# A minibinder against an AraC family ligand-binding domain

The target was an AraC family ligand-binding domain protein from Tetragenococcus halophilus: MLMTQYEMITPNKNYPFKLFEFNSEDPSRLILPHWHNSVEILLCLEGVLEIRLSQSTFHLTEGDVYLINSNIIHSTRTPRPGHVFVLQVPLEFVQQCTENNYGKQIYFQGDLSNNNKIQQDLLAVRQLDRYNDLASHAFVFAKVYELFSHLLTTEVINGPIIKETETVKKLDQLSEINSFIQKHYQENLTLEVVARHFNYNASYFSRFYKRFMGISFT

The starting binder had 67 residues: MTKIEKFMMGVLRYFGLDDDDDDDMQAFFMIEKDGDNYTLTVLVFDKEGERVYRANTAELEEIIRKL

Predicted structure:
């Protein structure tokens, strides 16, 4: 049985984010089903990126943007030559931007392709990272904060940050899953605990996310 | 860092993958259990392509012990 993979994200040297690009001239660019607690945002610069979630498959073309919320199992491939920019934001930073409401009352829309402000934010982050001087490092922080401002303004699931009884209950269920995962990290570390951690996350997130997205998407 | 994250950093050090000269590197962890035997696989993607590293039960227990 193919096990779901955990991605260990090592941030860039100059800030807590991980930024990278890949070109599909390497046909082995198939990333198998995996998860991580960082929020991941992908911008297709050229060609096609296929993103598979438990219930859905999305194809990004030039200019399209997709956001993967924390701990969501996903896989990606480039079925044709393409170029993709990836920004991975650690959960701690996302919690700062959301006053610790992320995973409770706040989750973000996946398909961001119709939001030109977010597209421009990502392009700016990419360009600033390439300059790689002290001022540019500070501007990367500023631009990522601006990206989250735009996410919070228009891209929170079910609109602005509001408390509707049904939506709050579903977000609370996802928050409970995240809390349960954190509690398992506190156990004494054995190989059984490590293995159970990977298997538990895959099972719980797949079931709860499927229910959450099926109810609130329509 | 959580205990699981410390373990994974320990695995990266065990394989000499804690070098920070390639910001494009991605590392994916998978652990399989067969009876009392464990196999941890690390898939690494970087500019040089895909590489695979594996550790058995004894190696993993040593990594845990050194944490």
């Amino acid at each position: 049985m193919l096990m779901t993979q955990y991605e260990m994200i090592t941030p860039n040297k100059n800030y807590p984010f991980k930024l990278f690009e890949f070109n599909s001239e390497d046909p082995s660019r198939l990333i198998l089903p995996h998860w991580h607690n960082s929020v991941e945002i992908l911008l297709c610069l050229e060609g096609v990126l296929e993103i598979r979630l438990s219930q859905s498959t999305f194809h990004l073309t030039e200019g399209d943007v997709y956001l993967i919320n924390s701990n969501i199992i996903h896989s990606t491939r480039t079925p044709r030559p393409g170029h993709v920019f990836v920004l991975q934001v650690p959960l701690e930073f996302v919690q700062q931007c959301t006053e610790n409401n992320y995973g409770k009352q706040i989750y973000f829309q996946g398909d961001l392709s119709n939001n030109n402000k977010i597209q421009q934010d990502l392009l700016a982050v990419r360009q600033l990272d390439r300059y790689n001087d002290l001022a540019s490092h500070a501007f990367v922080f500023a631009k990522v904060y601006e990206l989250f401002s735009h996410l919070l303004t228009t891209e929170v699931i079910n609109g602005p940050i509001i408390k509707e009884t049904e939506t709050v209950k579903k977000l609370d269920q996802l928050s409970e899953i995240n809390s349960f995962i954190q509690k398992h990290y506190q156990e004494n570390l054995t190989l059984e605990v490590v293995a159970r951690h990977f298997n538990y996350n895959a099972s719980y997130f797949s079931r709860f996310y499927k229910r959450f997205m099926g109810i609130s998407f329509t | 860092m959580t205990k699981i994250e410390k373990f994974m950093m320990g695995v990266l050090r065990y394989f000499g993958l804690d070098d920070d000269d390639d910001d494009d590197m991605q590392a994916f962890f998978m652990i399989e259990k067969d009876g009392d035997n464990y196999t941890l696989t690390v898939l690494v993607f970087d500019k040089e392509g895909e590489r695979v590293y594996r550790a058995n039960t004894a190696e993993l227990e040593e990594i845990i012990r050194k944490l």

The binder's first strand paired with the target's N-terminal strand at Y6 and M8, its side chains reaching toward target E7, F20, R29 and I31. Both binder helices leaned on a largely hydrophobic target patch running from Y185 to F198. All structures and binding effects here came from computation, not experiment. Each variant was built on and compared with the best design so far, called the template, and swaps are named by binder position.

## The sheet facing target E7 and I31

F45H was predicted to destabilize the complex, and the template was kept. Binder F45, on the second strand, had rested against target I31, whereas the histidine variant could not be placed reliably. A smaller, more polar ring was probably a poorer partner for isoleucine.

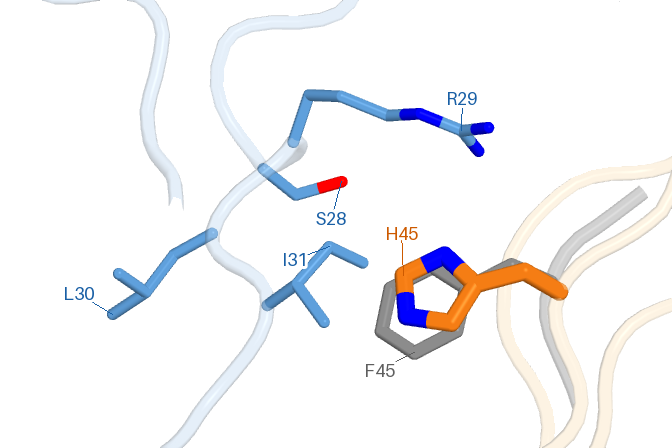
F45H overlaid on the template's pose near target R29, L30 and I31, with the old side chain gray, the new one orange and target residues blue. Throughout, dashed lines are the polar contacts of just the one model drawn; some don't hold up in repeat predictions, and the text doesn't count them.

Q26I came out behind in the prediction. Binder Q26, on the first strand, had hydrogen-bonded to target E7 and R29 while lying against F20. Isoleucine cannot make those side-chain bonds, which may explain why the binding mode became uncertain.

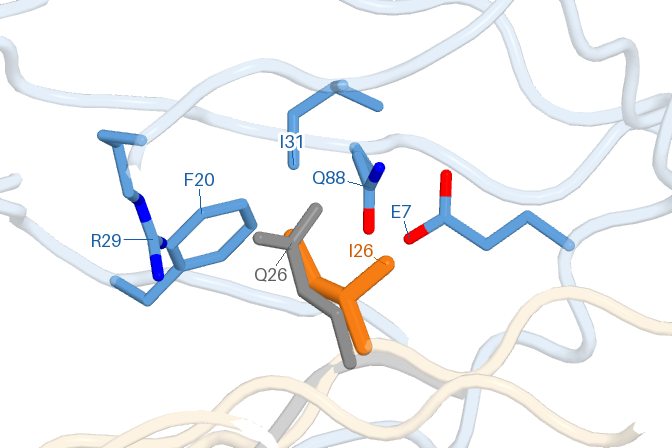
Q26I overlaid on the template's pose, with target E7, F20 and R29.

L43H improved predicted binding and entered the template. On the second strand, leucine had only grazed target Q5, and histidine grazed Q5 and L32. Such faint contacts did not explain the gain.

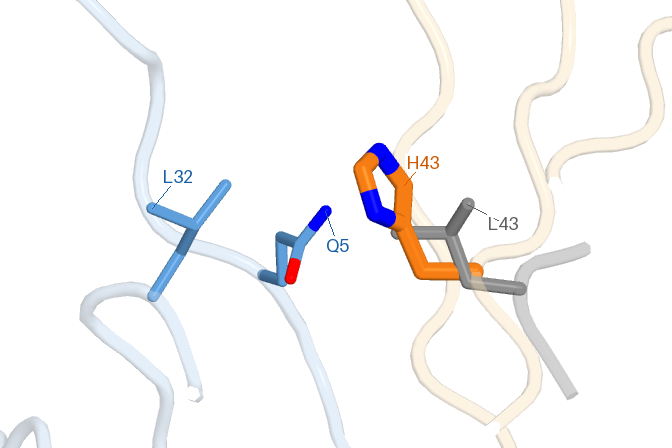
L43H beside target Q5 and L32.

F28M was expected to hurt greatly. Binder F28 had nestled among target Q5, E7, I31 and H34, and no dependable pose emerged with methionine. Although also hydrophobic, a flexible chain presumably could not replace the broad, rigid ring.

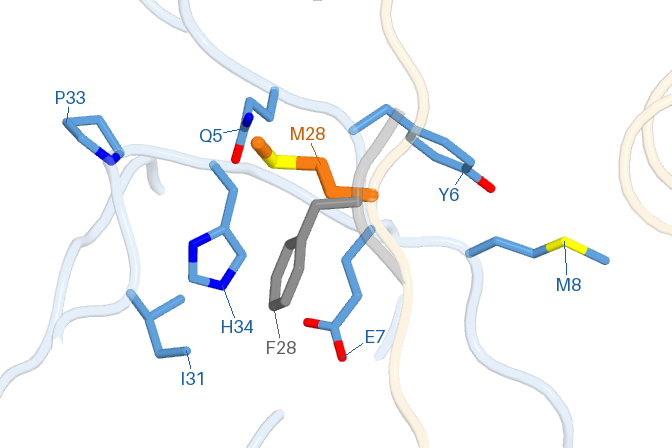
F28M overlaid on the template's pose, with target Q5, E7, I31 and H34.

Q26L had a strongly negative predicted effect and left the binder's placement unresolved. Like isoleucine, leucine might have suited target F20, but it offered no polar group to E7 or R29.

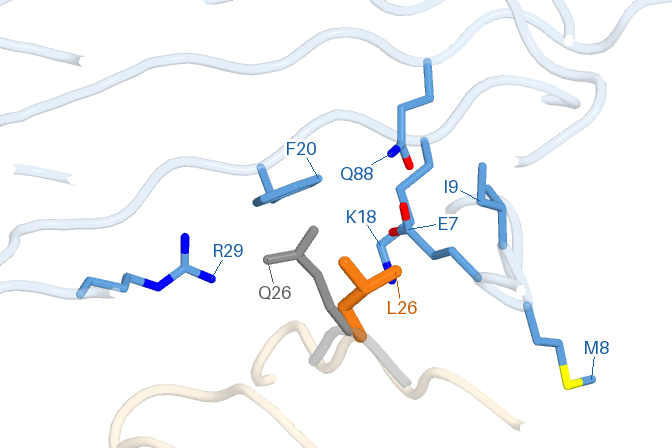
Q26L overlaid on the template's pose, with target E7, F20 and R29.

## The first strand and the target's helical patch

I31F was predicted to stabilize the complex and joined L43H in the template. Binder I31 had touched target A195 and F198; phenylalanine kept both and also reached L191 and V194. The larger ring apparently covered this hydrophobic surface more fully, outweighing a lost contact between binder D24 and target F20.

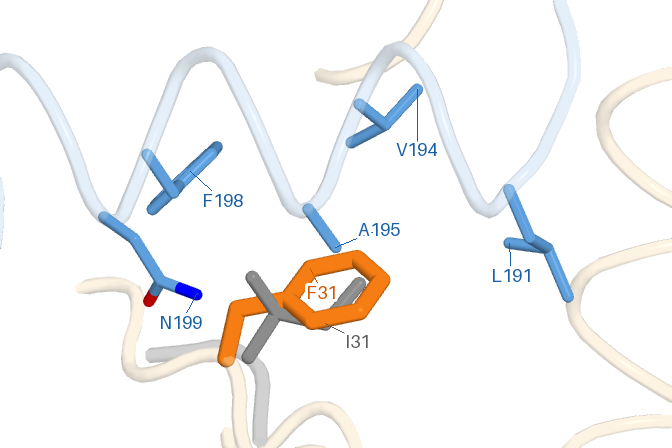
I31F against target L191, V194, A195 and F198.

M9Q/Q26K/F29Y/E61R came out far behind in the prediction, with no trustworthy pose. In the template, binder M9 and F29 had both touched target M8, F29 had also met F198 and paired backbones with Y6, and E61 had leaned on target L191. The swaps added polarity at hydrophobic contacts, reversed a charge and replaced the hydrogen-bonding Q26, so no single one could be blamed.

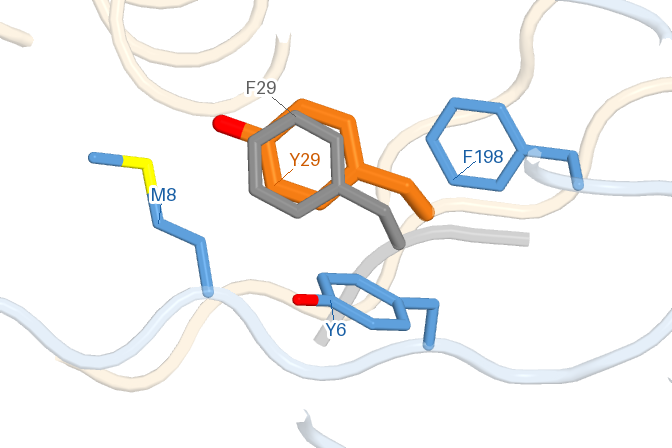
F29Y, one of the combined swaps, with target Y6, M8 and F198.

Q26L, tried again now that the template carried F31, once more reduced predicted binding sharply. The pose was again uncertain, suggesting that extra packing elsewhere could not make up for the hydrogen bonds to target E7 and R29.

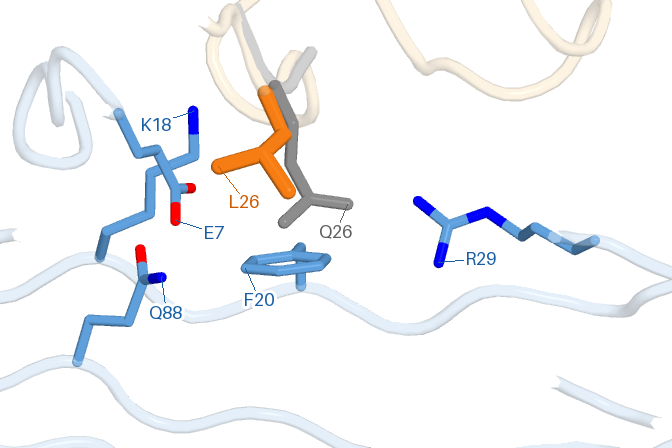
Q26L overlaid on the F31 template's pose, with target E7, F20 and R29.

## The first helix and the neighboring sheet

K3A/M8Q/M9E/Q26E was predicted to destabilize the complex severely, and no clear binding mode remained. Binder K3 had hydrogen-bonded to the backbone of target E187 and touched L189, which alanine would be too short to reproduce. Binder M8 and M9 had lain against target M8, where polar replacements were likely unwelcome, and E26 risked repulsion from target E7. These possible costs could not be separated.

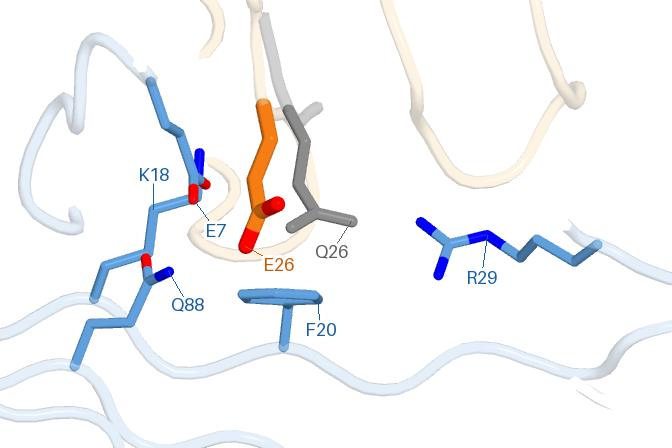
Q26E, one of the combined swaps, overlaid on the template's pose near target E7, F20 and R29.

M8L left predicted binding essentially unchanged and was not adopted. Leucine touched target Y6, M8 and F198 just as methionine had, and binder L12 gained a contact with target M8. Either hydrophobic side chain seemed to serve here.

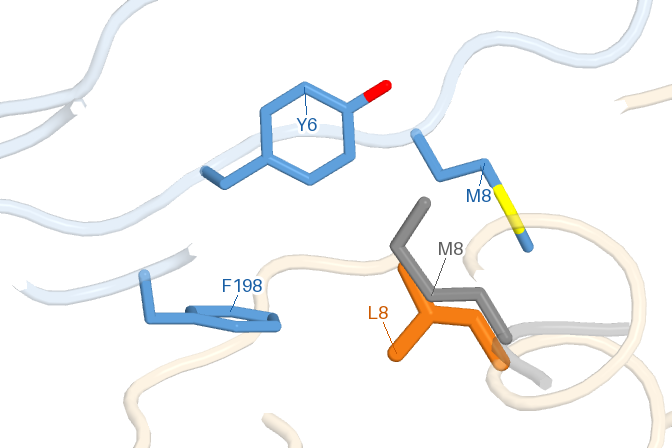
M8L against target Y6, M8 and F198.

K3L/M8L/M30R/V52E came out ahead in the prediction, and the whole set entered the template. Binder L3 gave up lysine's bond to target E187 but kept L189, added packing on Y185 and Q186, and made a backbone hydrogen bond to Q182. Binder L8 preserved methionine's contacts, R30 retained target M3 but lost Q5, and position 52 stayed out of steady contact.

Elsewhere, binder L12 met target M8, and binder H43 hydrogen-bonded to target Q5. The wider packing of L3 was a plausible contributor, but only M8L had been tried alone, and it had been neutral.

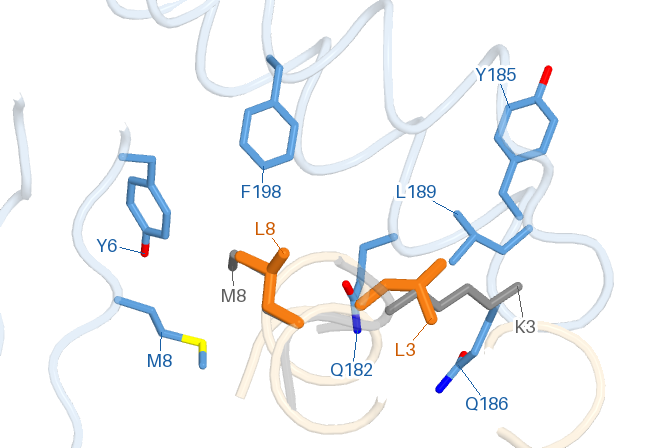
K3L and M8L, with target Y6, M8, Y185, L189 and F198.

F45Q was expected to hurt, and phenylalanine stayed. Glutamine still touched target I31 and added R29, while the bond from binder H43 to target Q5 disappeared. Together with F45H, this suggested that the position preferred a large nonpolar ring to a polar side chain.

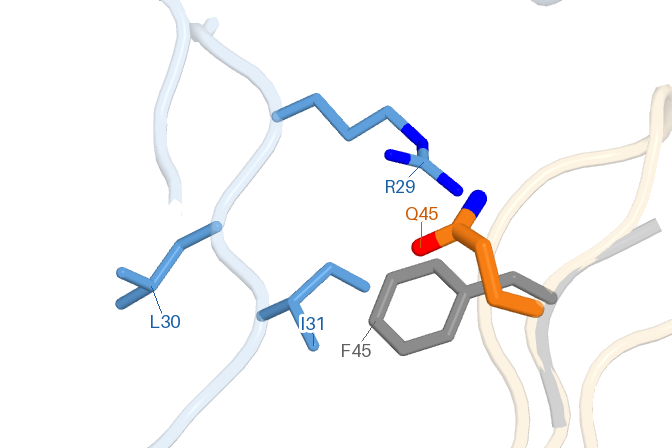
F45Q beside target R29, L30 and I31.

E5V had a large negative predicted effect. Binder E5, on the first helix, had hydrogen-bonded to target Y6 and lain against M8, whereas valine lost the bond and only brushed M8. Binder I4 gained target F198, but binder I64 lost T190. Valine's short reach and lack of a hydrogen-bond acceptor probably mattered, as might its weak preference for helices.

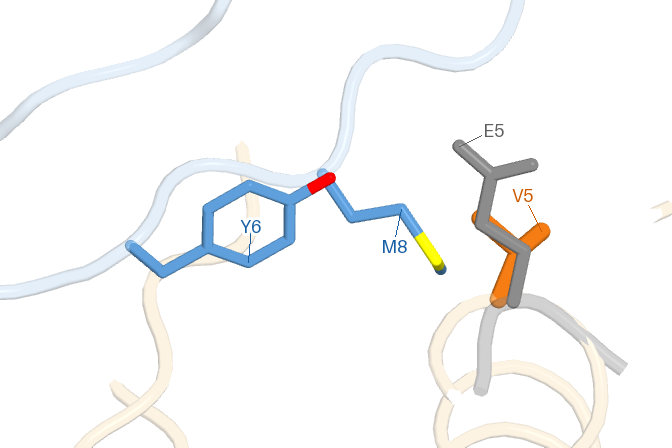
E5V near target Y6 and M8.

## The loop and strand near target F20

D24M made no real difference to predicted binding, so the template stood. In this binder loop, aspartate and methionine alike only skimmed target F20 and E21, leaving little for a hydrophobic side chain to gain. The bond from binder H43 to target Q5 vanished without evident cost.

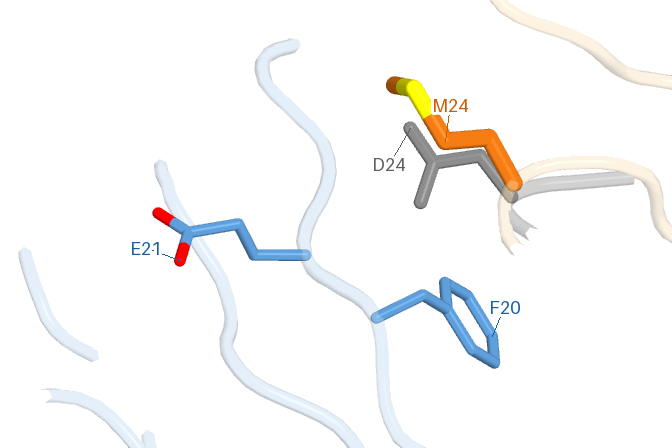
D24M near target F20 and E21.

E5P/L12I/F28R/K33F was expected to hurt badly and yielded no reliable pose. Proline removed the side chain that had bonded to target Y6 and could have distorted the helix, while arginine replaced the ring that had sat among target Q5, E7, I31 and H34. Binder L12 had touched target M8, and K33 had lacked a steady partner. Swaps at positions 5 and 28 had each been costly alone, making them suspects, though none of these replacements was isolated.

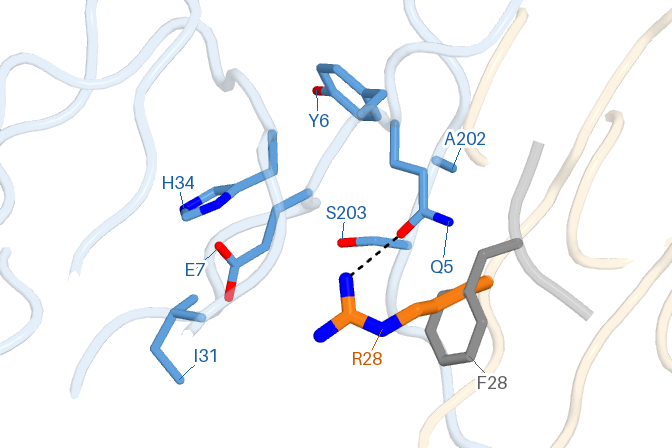
F28R, one of the combined swaps, with target Q5, E7, I31 and H34.

Q26R was predicted to stabilize the complex and became part of the template. Arginine kept the contact with target F20 and traded glutamine's hydrogen bonds to E7 and R29 for a salt bridge with E7. This suggested that a polar partner for E7, which isoleucine and leucine could not supply, mattered more than the bond to R29. Lysine had appeared only in a combination that fared poorly, so whether positive charge alone sufficed remained open.

Farther away, binder L3 and I4 reached target I181, and binder F31 paired backbones with target M3. Binder R30, Y38 and H43 lost their contacts with target M3, A195 and Q5, respectively, so the gain may not have been purely local.

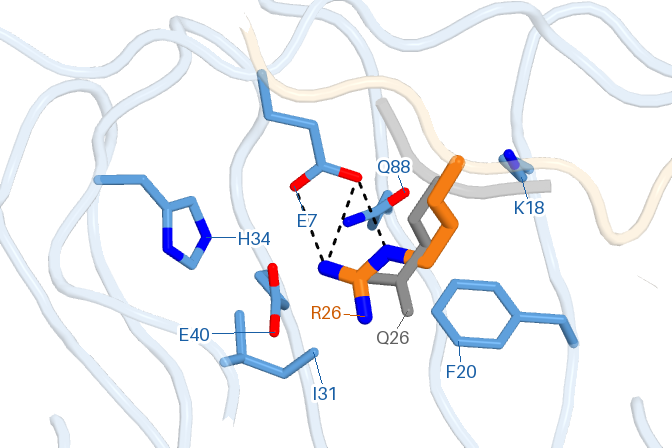
Q26R with target E7, K18 and F20.

## What the target wanted

The best design carried K3L/M8L/Q26R/M30R/I31F/L43H/V52E and came out far ahead of the start in the prediction, with a confidently modelled interface: MTLIEKFLMGVLRYFGLDDDDDDDMRAFFRFEKDGDNYTLTVHVFDKEGEREYRANTAELEEIIRKL

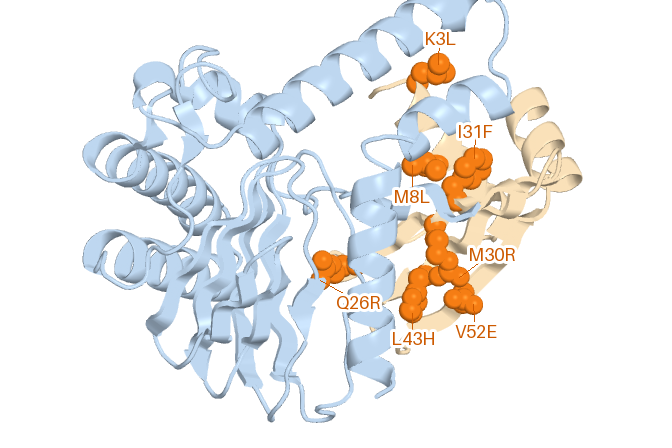
The final complex, with the target pale blue, the binder pale orange and side chains that differ from the start shown as orange spheres.

The predictions favored a binder strand, spanning positions 27 to 33, paired with the target's N-terminal strand. They favored phenylalanine at binder 28 among target Q5, E7, I31 and H34, at 45 against target I31, and at 31 against target A195 and F198. Position 26 did best with arginine, which could pair with target E7 while lying on F20.

On the first helix, the predictions favored glutamate over valine at 5 and accepted methionine or leucine at 8. Binder L3, I4 and F7 covered the target patch around I181, Y185, L189 and V194, and binder Y38, L60, E61 and I64 gathered around target L191, though these were not tested singly. Histidine was preferred at 43 for unclear reasons, and position 24 tolerated methionine.

The swaps to avoid, by prediction, were aliphatic residues at 26, loss of the ring at 28, polar residues at 45 and valine at 5. Polar replacements around target M8 also looked risky, but that evidence came only from combined swaps.